A nanobody against a Calx-beta domain-containing protein

The surface this nanobody covers, on a Calx-beta domain-containing protein from Flavobacteriaceae, is a set of strands and their adjoining loops. Leucine, isoleucine and aromatic side chains form a hydrophobic patch, with arginines and glutamates around it. All structures and binding effects described here come from a predictive model, and none from the laboratory.

Target sequence: MRKTYRYRDLDFPVDDATEVKLTVEFLSDGGIAETLIYRSIGNNPKISDSGTELIGTGAELRGKITICITEATNSNLNEDEIRVRYLLNDTLMVEHHNLKSEEINPTIILFLKFPMP

Starting nanobody: EVQLVESGGGTVQPGGSLRLSCEVSGTDSIIIALGWDRQAPGKQRELVATIDVVGYIKYADSVKGRFAISRDKDKNTVYLEMNNLKPEDTAVYYCDVATIDRGSGEEYESWGQGTQVTVSS

Residues are numbered sequentially along each chain, not by an antibody scheme. At the outset, the binder's CDR1 rests I30 on target Y38 and I67, and I32 on target I69. In CDR2, V53 and V54 cover target L36, while D52 and Y56 meet target R2. CDR3 sets I100 against target I67, I109 and F111, and pairs E107 with target R6 and R8. Each design applies one or more swaps to the incumbent, the best binder so far, and is compared with it.

1. The swap V54->Y replaces a CDR2 valine that lies against target L36 and E71. The design comes out ahead in the prediction and becomes the incumbent. Tyrosine packs on target E34, L36, I69 and E71 and hydrogen-bonds to the backbone of the first three. This wider reach probably outweighs the loss of the salt bridge between binder D52 and target R2.

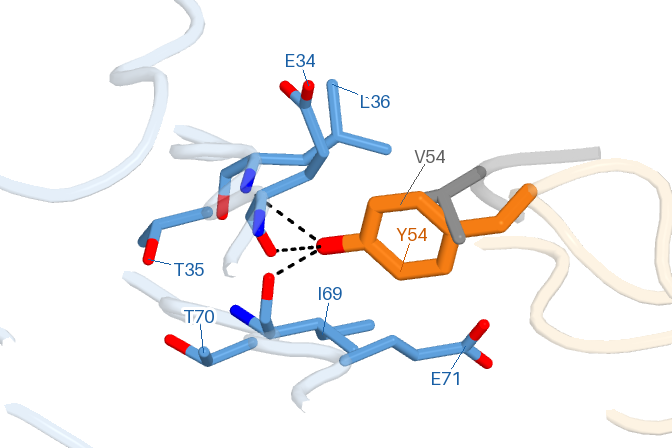
V54->Y beside target E34, L36, I69 and E71, with the old side chain in gray, the new one in orange and target residues in blue. The close-ups each come from a single predicted structure, whose polar contacts are dashed; the text follows the consensus of the predictions, so the two can differ.

2. G103->K and G105->R change two CDR3 glycines, the first grazing target I65 and the second hydrogen-bonding through its backbone to target R8. Predicted binding is reduced. The nanobody docks differently, with R105 on target L36 and K103 finding no lasting partner. A long cation may be unwelcome beside target R8, although the two swaps cannot be separated here.

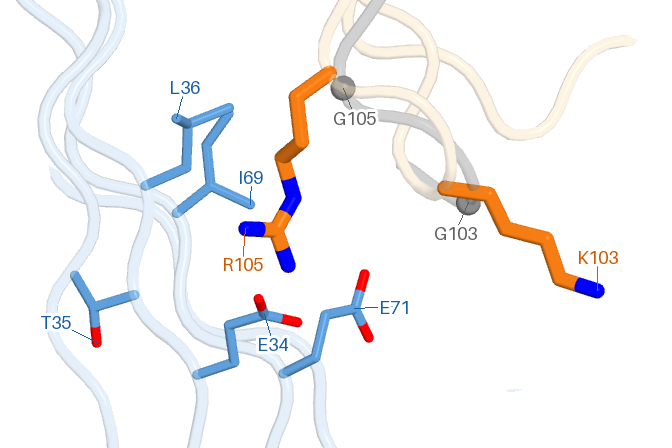
G105->R and G103->K with target E34, L36, I69 and E71, the old binder laid onto the new pose.

3. This design combines Y54->I, K58->F and R102->Y. Binder Y54 spans target E34, L36, I69 and E71, and K58 brushes target M1. In CDR3, R102 packs on target R39 and K64 and hydrogen-bonds to S40 and the I65 backbone. The predicted effect is negative. F58 settles on M1, and Y102 keeps a main-chain bond to I65 and bonds to the R39 backbone, but loses S40 and K64. I54 gives up I69 and the tyrosine's hydrogen bonds. Losses at either 54 or 102 could be responsible.

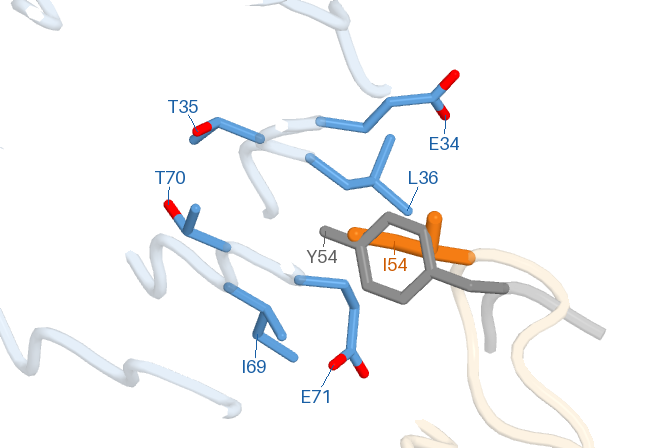
Y54->I among target E34, L36, I69 and E71.

4. G105->K is made alone, at the glycine whose backbone bonds to target R8. The design is expected to be a weaker binder. The pose shifts again, and the lysine lies on target L36 and forms a salt bridge with E71. Both cations tried here accompany a change of pose, which suggests that the original arrangement lacks room for them or repels their charge. A new salt bridge need not mean a better interface.

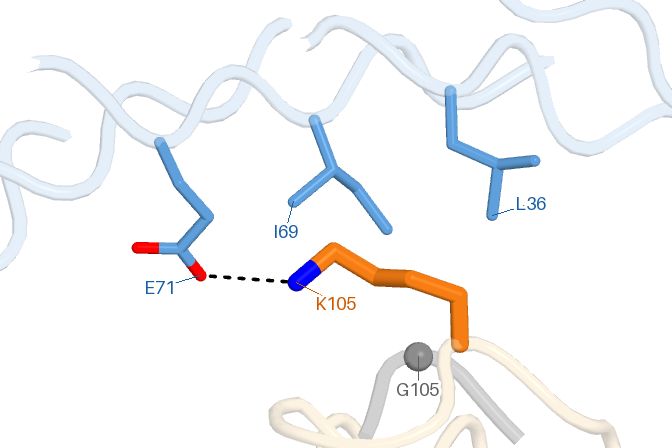
G105->K with target L36, I69 and E71, the old binder laid onto the new pose.

5. Y54->T puts a small polar residue in place of the ring that covers target E34, L36, I69 and E71. It comes out behind in the prediction. Threonine touches only E34 and E71 and makes no hydrogen bond to the target. Binder V53 gains contact with target Y38, apparently too little to compensate.

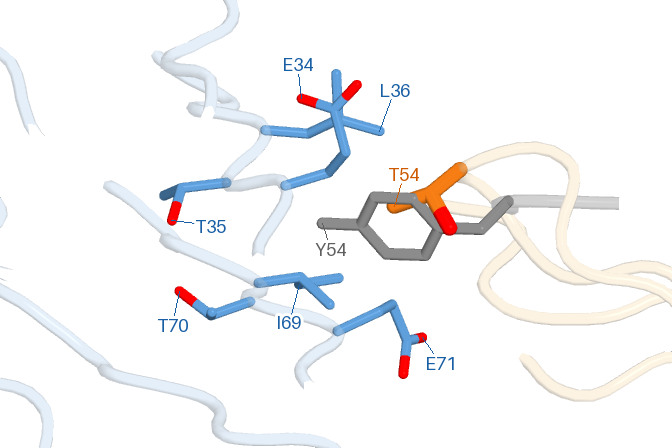
Y54->T next to target E34, L36, I69 and E71.

6. R102->Q and G103->L alter neighbors in CDR3. The arginine touches target R39, S40, K64 and I65, while the glycine only skims I65. Predicted binding is improved, and both swaps pass into the new incumbent. Q102 hydrogen-bonds to the backbone of target Y38 and I65, keeps the main-chain bond to I65 and packs on K64. L103 lightly meets target G63, K64 and I65, and binder E107 gains target F111. A neutral amide may suit the vicinity of R39 and K64 better than another positive charge, but the credit belongs to the pair.

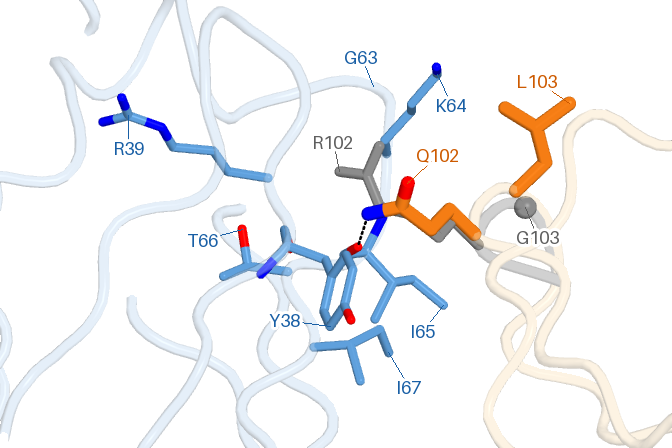
R102->Q and G103->L near target Y38, R39, G63, K64 and I65.

7. D52->N changes a CDR2 aspartate close to the like charge of target E71, and G105->Q changes the glycine bonded to target R8. The predicted effect is strongly negative. The model cannot place the nanobody with confidence, so there are no contacts to interpret. Given the earlier designs, losing the glycine is a plausible cause, though the asparagine may contribute.

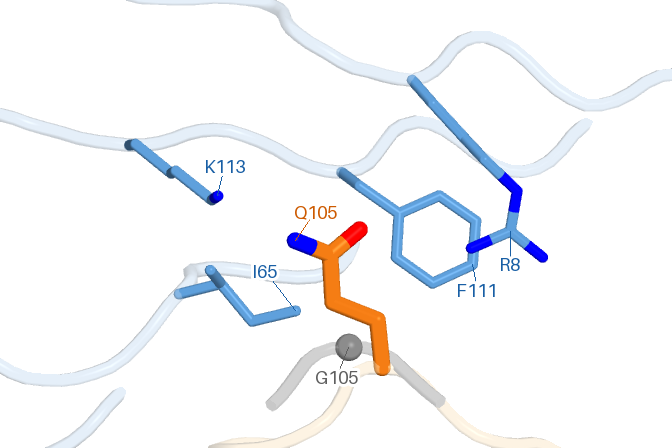
G105->Q with target R8, I65, F111 and K113.

8. Y54->T is tried in the incumbent that now carries Q102 and L103, where tyrosine still spans target E34, L36, I69 and E71. Predicted binding is essentially unchanged, and the incumbent stays. This time threonine hydrogen-bonds to target R2 and E71. Binder D52 regains its salt bridge with R2 and V53 reaches target I69, while E107 loses target F111. The new bonds may offset the missing ring, and the contrast with design 5 suggests that a swap's value depends on the rest of the binder.

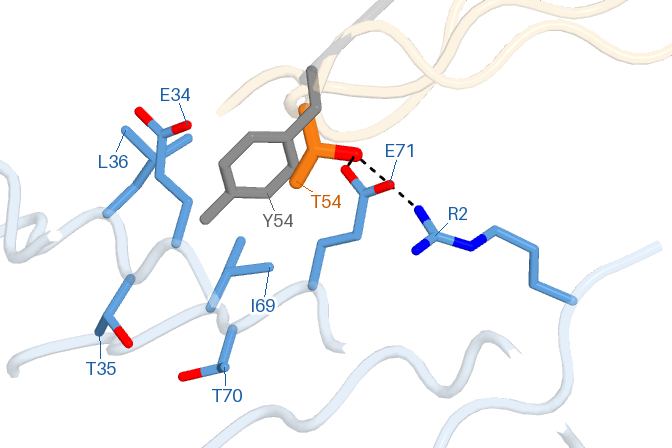
Y54->T with target R2, E34, L36, I69 and E71.

9. Y54->V withdraws the ring from target E34, L36, I69 and E71, and I100->A shortens the CDR3 isoleucine lying on target I67, I109 and F111. The design falls far behind in the prediction, with no reliable pose. Valine at 54 was compatible with docking in the starting nanobody, so suspicion falls on the loss of hydrophobic bulk at 100, or on the two losses together.

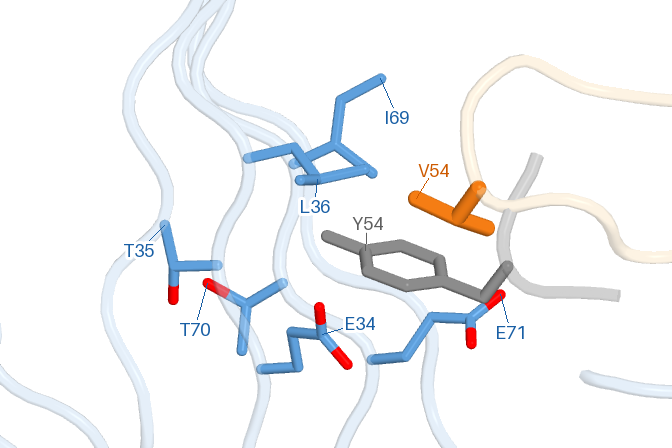
Y54->V beside target E34, L36, I69 and E71.

10. Q102->S shortens the glutamine that bonds to the backbone of target Y38 and I65 and leans on K64. A much weaker binder is expected. Serine retains only the main-chain bond to I65, although binder L103 now packs on K64. The side chain is probably too short to reach the backbone groups that glutamine engages.

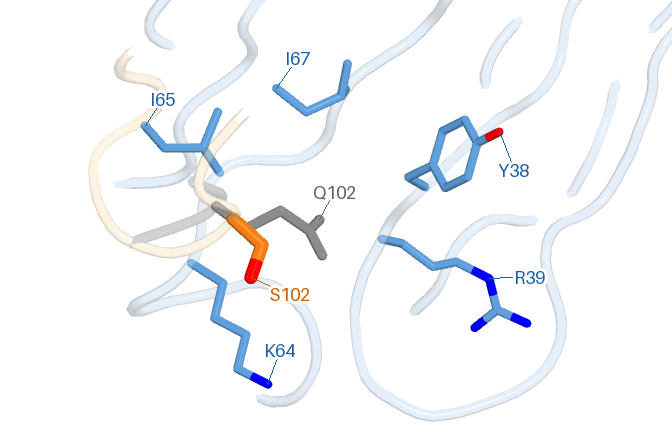
Q102->S with target Y38, R39, K64, I65 and I67.

11. S104->T adds a methyl group to a CDR3 serine in marginal contact with target I65. The prediction puts the design about level with the incumbent, which is retained. Threonine's contact is just as faint, and binder E107 loses target F111. A position so peripheral seems to tolerate a small change.

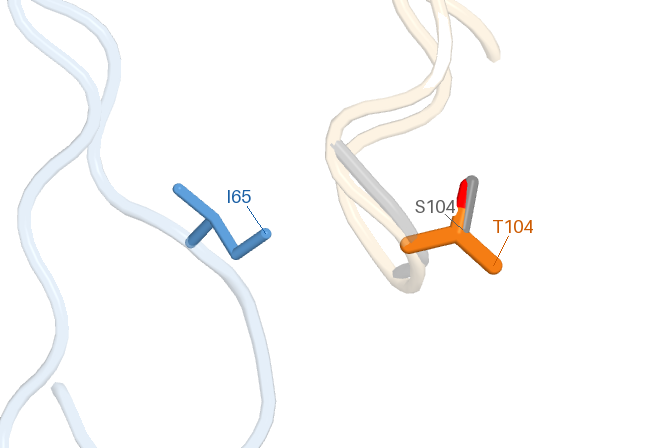
S104->T beside target I65.

12. Y56->I replaces the CDR2 ring resting on target R2, and Q102->E puts a charge on the residue that engages target Y38, K64 and I65. Predicted binding is sharply reduced, and no dependable pose emerges. Glutamate has glutamine's shape but cannot donate hydrogen bonds from its side chain, while isoleucine offers arginine no aromatic face. Either change could matter.

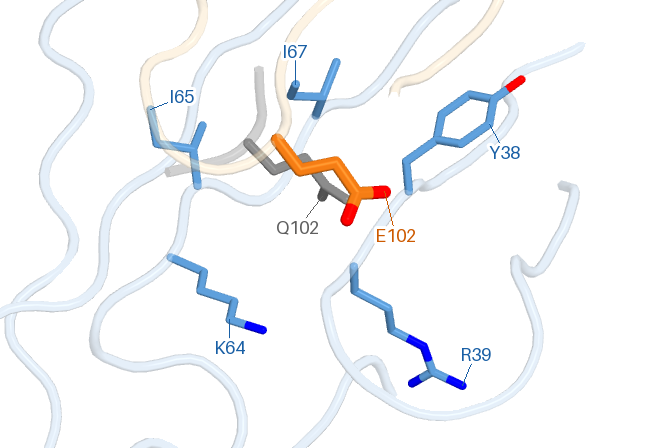
Q102->E near target Y38, R39, K64, I65 and I67.

13. Y54->P, L103->M and E107->I are made together. The tyrosine covers target E34, L36, I69 and E71, the leucine skims target G63, K64 and I65, and the glutamate forms salt bridges with target R6 and R8 while touching F111. The design comes out far behind in the prediction, and its placement is uncertain. Isoleucine cannot pair with the arginines, and proline may distort CDR2, but neither effect is isolated.

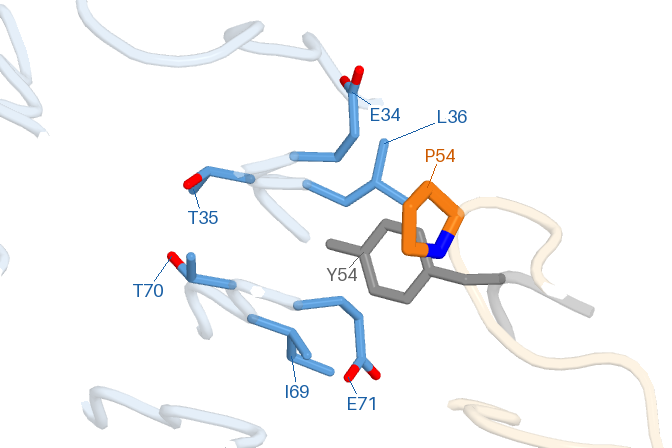
Y54->P among target E34, L36, I69 and E71.

14. Y54->A, L103->P and E107->L revisit the same sites: the ring over target L36 and its neighbors, the light contact around target K64, and the salt bridges to target R6 and R8. The predicted effect is heavily negative, again without a trustworthy pose. As in design 13, the acid at 107 and the ring at 54 are both gone and a loop acquires a proline, so the cause remains open.

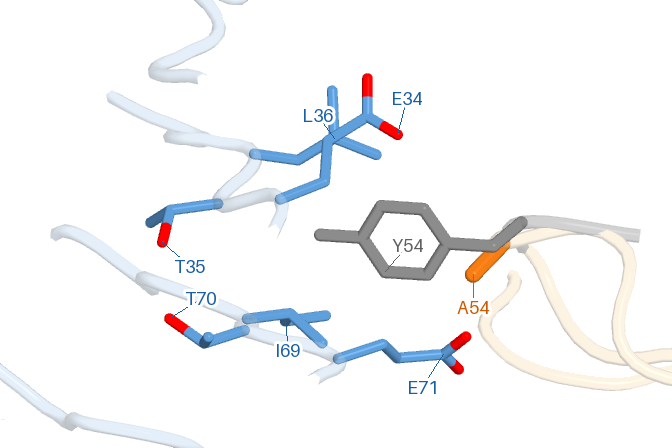
Y54->A with target E34, L36, I69 and E71, the variant laid onto the earlier design's pose.

15. I30->M, V53->T and K58->L change binder residues that rest, respectively, on target Y38 and I67, on L36, and on M1. The design is expected to bind much more weakly. M30 adds target I69 and L58 stays on M1, but T53 leaves L36 and only grazes Y38. Binder I100 also loses target I109, and E107 loses F111. A hydroxyl may sit poorly on the hydrophobic patch, though any of the swaps could have loosened the fit.

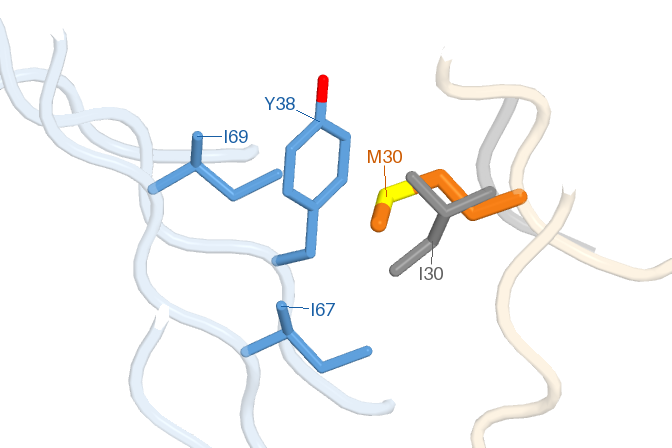
I30->M against target Y38, I67 and I69.

16. Q102->L substitutes a hydrocarbon for the amide that bonds to the backbone of target Y38 and I65 and touches K64. Predicted binding is reduced. Like serine, leucine keeps only the main-chain bond to I65, while binder L103 takes up K64 and K58 loses target M1. The penalty is smaller than with serine, so bulk may help, but it does not appear to replace the amide's hydrogen bonds.

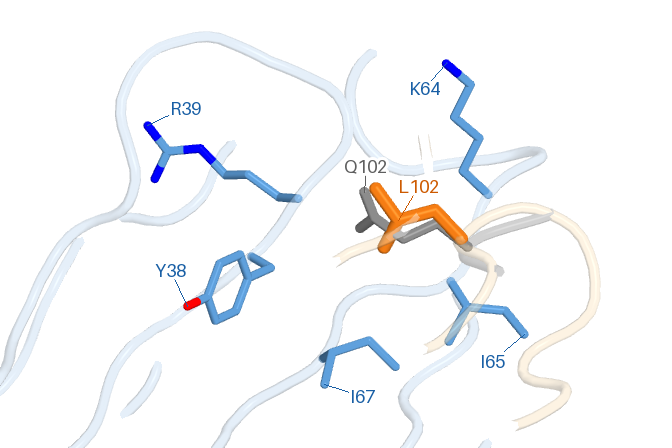
Q102->L with target Y38, R39, K64, I65 and I67.

17. D52->S, Y54->T and K58->D all fall in CDR2. The aspartate sits near the like charge of target E71, the tyrosine spans target E34, L36, I69 and E71, and the lysine rests on target M1. The design comes out ahead in the prediction and becomes the incumbent. S52 and T54 both hydrogen-bond to E71, T54 also packs on L36 and E71, and binder I32 gains target I69. D58 only brushes M1 and R2. Since Y54->T alone made no real difference in this background, the gain probably depends on its companions, plausibly through trading a repulsion at E71 for a hydrogen bond.

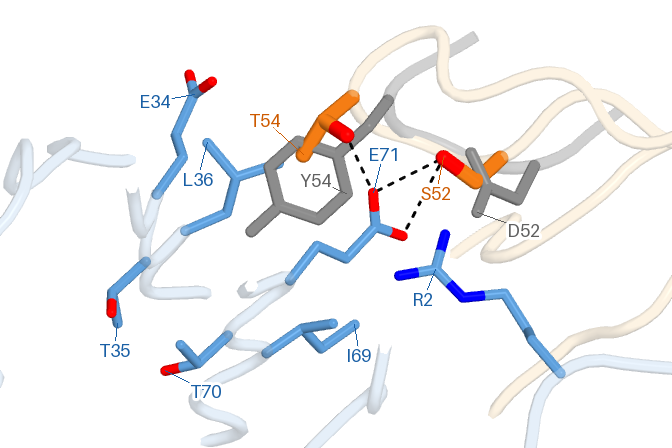
Y54->T and D52->S with target R2, E34, L36, I69 and E71.

Design 17 is the best overall. It differs from the start by D52->S, V54->T, K58->D, R102->Q and G103->L, has a confidently modelled interface, and is predicted to be a much stronger binder than the starting nanobody.

Final nanobody: EVQLVESGGGTVQPGGSLRLSCEVSGTDSIIIALGWDRQAPGKQRELVATISVTGYIDYADSVKGRFAISRDKDKNTVYLEMNNLKPEDTAVYYCDVATIDQLSGEEYESWGQGTQVTVSS

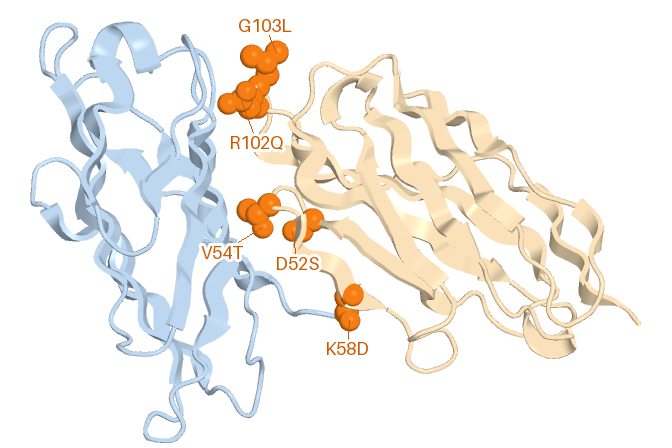
The whole final complex, with the target in pale blue, the binder in pale orange and side chains that differ from the start as orange spheres.

The predictions favor a binder that covers the hydrophobic strands and answers the polar groups around them. Aliphatic side chains at binder positions 30, 32, 53 and 100 cover target L36, Y38, I67, I69, I109 and F111. An acid at 107 meets target R6 and R8, and a ring at 56 rests on target R2. These residues were either left alone or changed only in company, so their individual worth is inferred.

The evidence is more direct at binder 102, where glutamine is favored over serine or leucine, probably because it reaches the target backbone, and at 105, where glycine is favored over lysine. Near target E71, tyrosine at 54 serves well, but the best prediction uses small hydroxyl side chains at both 52 and 54, together with aspartate at 58. Position 104 accepts serine or threonine. The predictions argue against long side chains at 105 and giving up the amide at 102 and, less certainly, against shrinking 100, making 53 polar or replacing the acid at 107 with a hydrophobic residue.